User: An aspartate on a helix of my target pairs with arginines on a 69-residue minibinder. The target is a lysozyme inhibitor LprI-like N-terminal domain-containing protein from Hydrogenophaga.

Target sequence: MKPIRIALLALSLGAASCATTASETPEAPPPLGLLESKTYLDCMKKANGRVEQAPCIQKELAWQKDQLNQLYEALARQLNESQRAELTKSQNAWKTFIEQEGTLAQSVYDPQGLDMGVDENEIRWTAQRRQQLQRHLTITRLGK

Starting binder: MSPKVLKLKRRLHMSTDDKDDLAAIRETFARAEAEGIDDAEEIISRLPEHLQPLARSLLASIEAEEALF

How do they fit together?

Reply: Every structure and binding effect here is computed, with nothing measured. That aspartate, D119, forms salt bridges with R10 and R11 on the binder's first helix, which also lies along the target's Q112 to M116 loop. The binder's tail rests near target N69 and K95.

User: Taking this as the parent sequence, is the L6E/R10K variant worse at binding?

Reply: Yes, it is predicted to be far worse. In the parent, L6 lies against target Q106, while R10 hydrogen-bonds to Q106, pairs with D119 and touches G113, D115 and V118. The variant cannot be placed reliably. Lysine may lack arginine's reach and bonding capacity, but either mutation could be responsible.

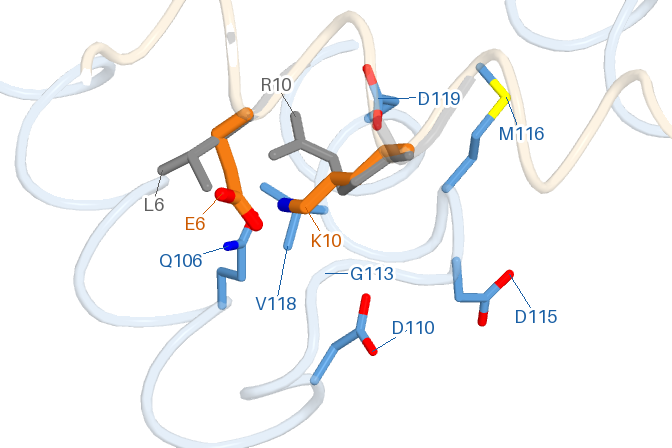
L6E/R10K laid onto the parent's pose near target Q106 and D119, with old side chains gray, new ones orange and target residues blue. These views use one predicted model apiece and draw its polar contacts as dashes; only those that persist from model to model count as bonds in the text.

User: How does L6F/H13E look for binding?

Reply: Very poor; predicted binding deteriorates sharply. H13, on the binder's first helix, hydrogen-bonds to target R50 and the backbone of L114. No dependable pose emerges for the variant, and this step cannot separate losing histidine from adding bulk beside target Q106.

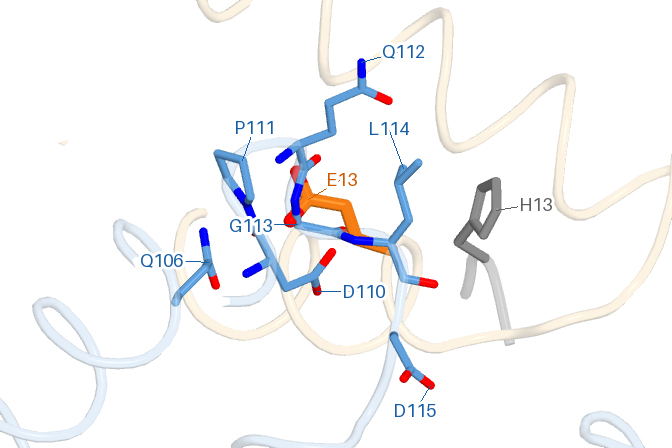
H13E laid onto the parent's pose, beside target Q112, G113 and L114.

User: How does H13A stack up against the parent sequence?

Reply: Behind it in predicted binding, with an uncertain pose. Alanine cannot make histidine's side-chain hydrogen bonds and offers less surface to target L114, which may explain the loss.

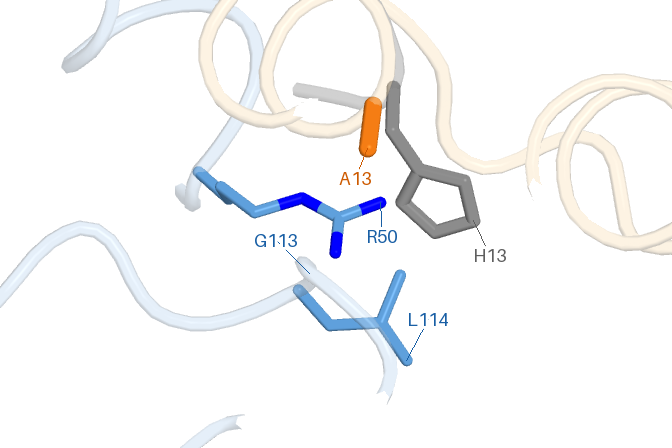
H13A with target R50, G113 and L114.

User: Would R11W/K19P be considered an affinity-maturing change?

Reply: Yes, predicted affinity improves, and both mutations enter the parent sequence. R11 touches target M116 and forms a salt bridge with D119. W11 keeps the M116 contact, adds Q58, and both rests against and hydrogen-bonds to D119. Its broad ring plausibly covers more surface while still donating a hydrogen bond. Position 19, in the binder's second helix, makes no lasting target contact with either residue, though this step alone cannot divide the credit.

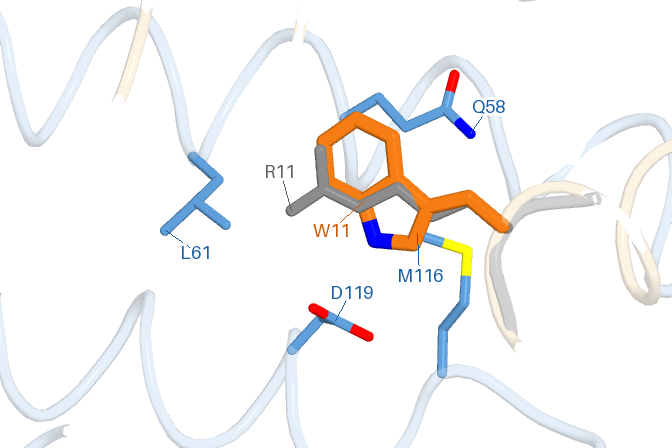
R11W, with the old binder laid onto the new pose, among target Q58, L61, M116 and D119.

User: Is R31E expected to enhance or reduce affinity?

Reply: Neither is expected, so the parent keeps R31. This second-helix position has no persistent contact with the target before or after, which probably explains why reversing its charge matters so little.

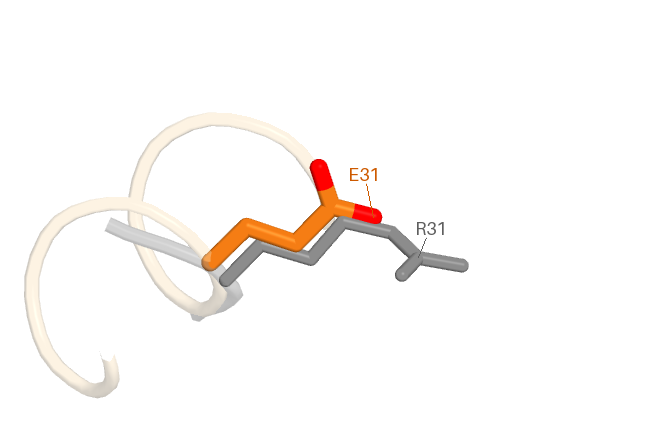
R31E, with no target residue near enough to draw.

User: Does W11R impair binding?

Reply: Yes, modelled binding is impaired. Arginine regains the salt bridge to target D119 but gives up the packing against Q58 and M116. The binder shifts, losing hydrogen bonds from its H13 to target R50 and L114. Since P19 is still present, this reversal points to tryptophan as the source of the earlier gain.

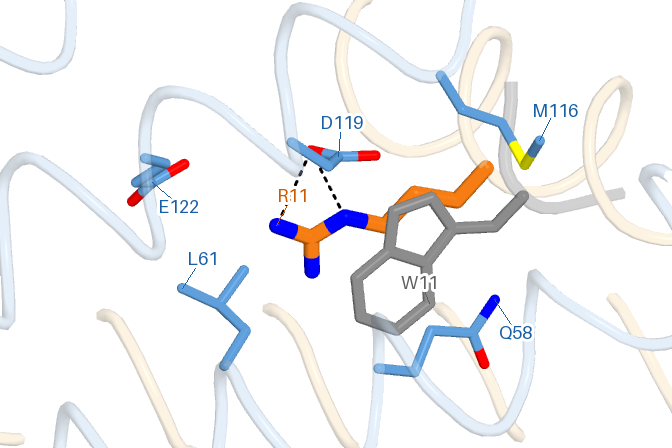
W11R beside target Q58, M116 and D119.

User: Is the K7M variant worse at binding than the parent sequence?

Reply: Yes, it is predicted to be worse. K7, on the binder's first helix, forms a salt bridge with target E122, whereas methionine only grazes D119 and E122. That charge pair seems to outweigh any repulsion from nearby target K65.

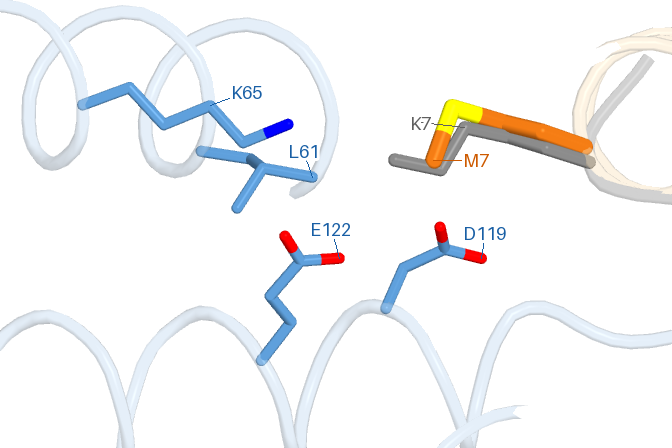
K7M near target K65, D119 and E122.

User: How does H13E look on its own?

Reply: Poor; computed binding deteriorates. The backbone at position 13 still bonds to target R50, but histidine's side-chain bonds to R50 and the L114 backbone disappear. The pose shifts, and binder K9, R10 and W11 lose contacts along the target loop. Glutamate might seem a natural partner for R50, but it cannot donate a hydrogen bond, which the loop may favor.

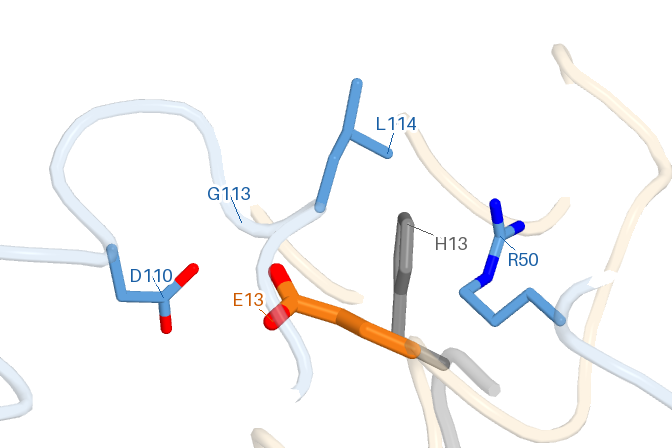
H13E with target R50, D110, G113 and L114.

User: How does P3F compare with the parent sequence?

Reply: Far ahead in predicted binding, so it becomes the new parent. At the start of the binder's first helix, proline touches only target E99, while phenylalanine also reaches G102 and E122. Glycine has no side chain, so G102 probably leaves a hollow that the ring fills. Binder L6 gains contact with target T103, and the improvement comes despite binder H13 losing its side-chain hydrogen bonds.

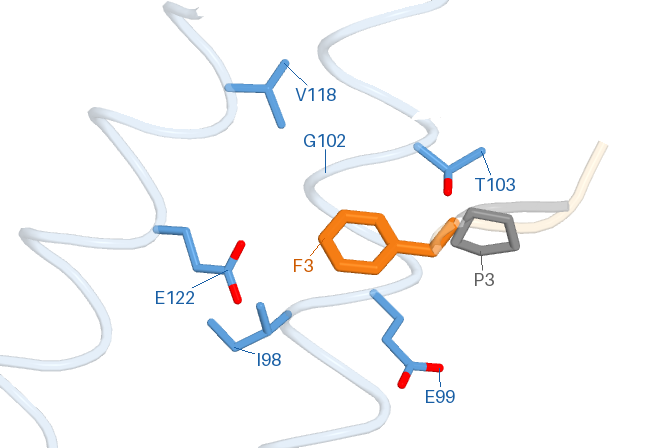
P3F against target E99, G102, T103 and E122.

User: Would K9N count as an affinity-maturing mutation?

Reply: No, predicted affinity stays about flat, and K9 is retained. Either residue at this first-helix position hydrogen-bonds to the backbone of target Q112, so the positive charge appears dispensable.

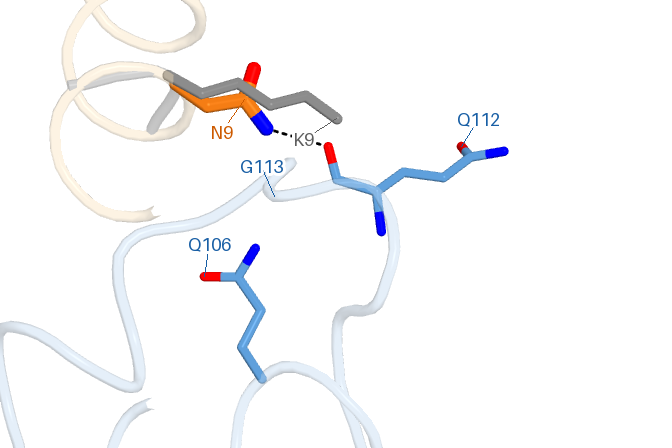
K9N near target Q106, Q112 and G113.

User: Is H13Q expected to be affinity-enhancing or affinity-reducing?

Reply: It is expected to be enhancing, and it joins the parent sequence. In the F3 parent, the histidine side chain merely leans on target L114. Glutamine keeps the backbone bond to target R50 and adds hydrogen bonds to the backbones of Q112 and G113, although binder K9 loses its own bond to Q112. A flexible, neutral donor seems to suit this loop, consistent with the losses for alanine and glutamate.

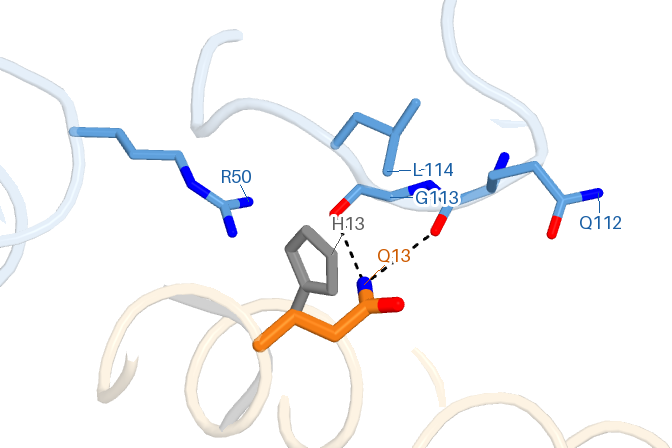
H13Q with target R50, Q112, G113 and L114.

User: Does F3H/W11H impair binding?

Reply: Yes, predicted binding is severely impaired. H3 touches target E99 but loses G102 and E122. H11 still hydrogen-bonds to target D119 but lacks tryptophan's packing against Q58, M116 and D119. Smaller, more polar rings apparently cover these surfaces poorly, though each mutation's share is unknown.

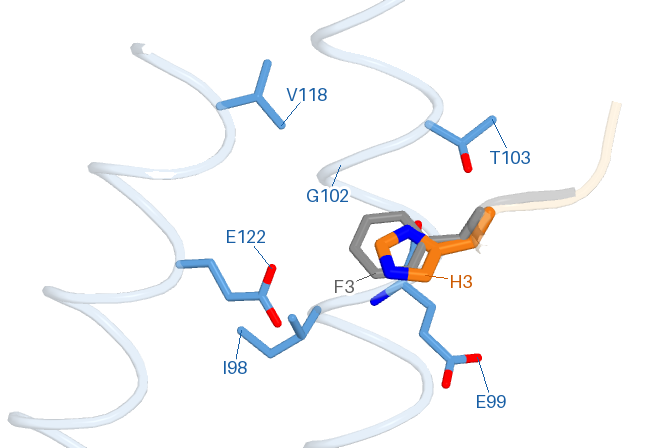
F3H beside target E99, G102 and E122.

User: Is the F3P/W11R variant worse at binding than the parent sequence?

Reply: Yes, it is computed to be far worse. Proline keeps only target E99, and arginine only Q58, with no D119 salt bridge this time. Binder Q13 also loses its bond to target G113. This agrees with the separate steps favoring each aromatic residue.

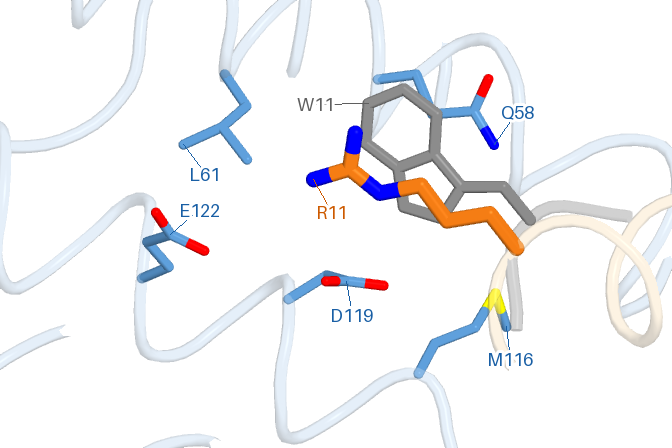
W11R near target Q58, M116 and D119.

User: How does S15A/E65R look for binding?

Reply: Unremarkable, with predicted binding about unchanged, so neither mutation is kept. S15, on the binder's first helix, only brushes target V51, and alanine makes no stable contact. On the fourth helix, R65 keeps glutamate's contact with target A62 and adds K65 and a salt bridge to D66. The contacts do not explain why this brings no gain.

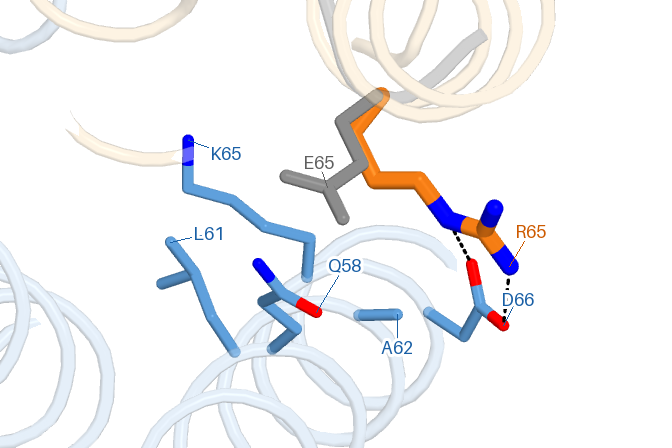
E65R beside target A62, K65 and D66.

User: How does W11R/Q13A stack up against the parent sequence?

Reply: Far behind it in modelled binding. R11 touches target Q58 and pairs with D119 but loses M116. A13 keeps the backbone bond to target R50 but loses the bonds to Q112 and G113. Both probably contribute, since arginine and alanine at these positions each fare worse alone in earlier parents.

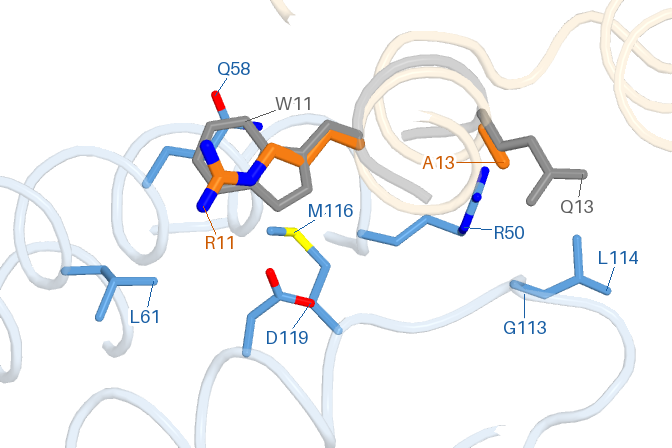
W11R/Q13A with target R50, Q58, G113, M116 and D119.

User: Would R10D/L68F be considered affinity-maturing?

Reply: No, it greatly erodes predicted affinity and leaves no trustworthy pose. In the parent, R10 bonds to target Q106 and D119, while the binder's tail residue L68 lies against target K65 and N69. Aspartate would put a negative charge near D119, a plausible cause, but the larger tail residue could also contribute.

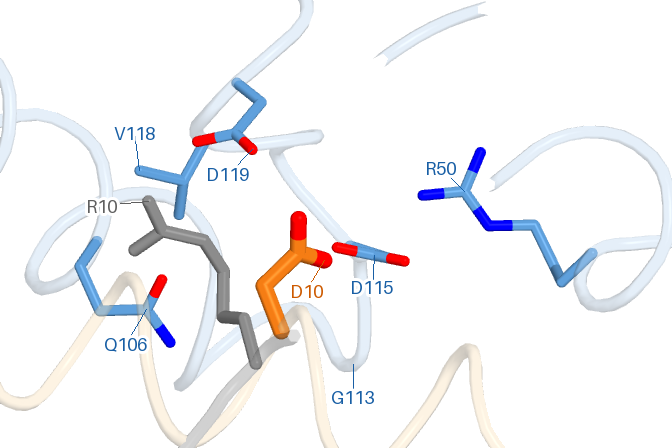
R10D near target Q106, D115, V118 and D119.

User: Which design comes out best, and what does this target want from a binder?

Reply: The best carries P3F/R11W/H13Q/K19P and is predicted, with a confidently modelled interface, to bind far better than the start.

Final binder: MSFKVLKLKRWLQMSTDDPDDLAAIRETFARAEAEGIDDAEEIISRLPEHLQPLARSLLASIEAEEALF

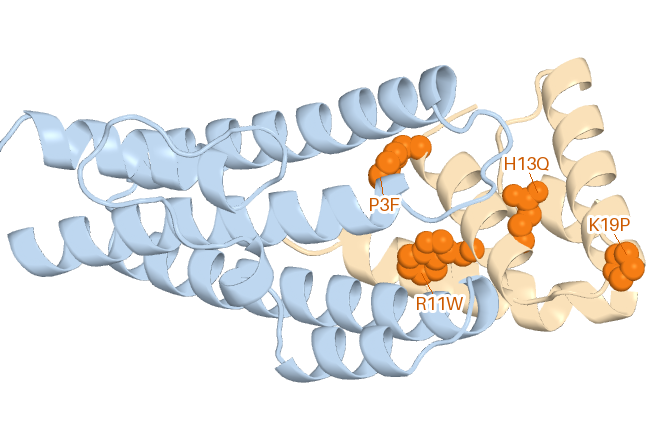
The whole final complex, target pale blue and binder pale orange, with the P3F/R11W/H13Q/K19P side chains as orange spheres.

The predictions favor an interface carried by the binder's first helix. They prefer phenylalanine at position 3, over target G102, and tryptophan at 11, covering target Q58 and M116 while bonding to D119. Position 13 does best with glutamine, a neutral donor to the target loop's backbone, and position 7 with lysine facing target E122.

Binder L6 and R10 look worth keeping, although neither is mutated alone. Binder M14 and F69 make broad hydrophobic contacts but are untested. The substitutions at binder positions 9, 15, 31 and 65 matter little, and P19 has no demonstrated benefit.

The predictions disfavor smaller or more polar residues at 3 and 11, alanine or glutamate at 13, and losing the charge at 7. A new salt bridge does not guarantee a gain: here the predicted improvements come with aromatic packing and hydrogen bonds to the target's backbone.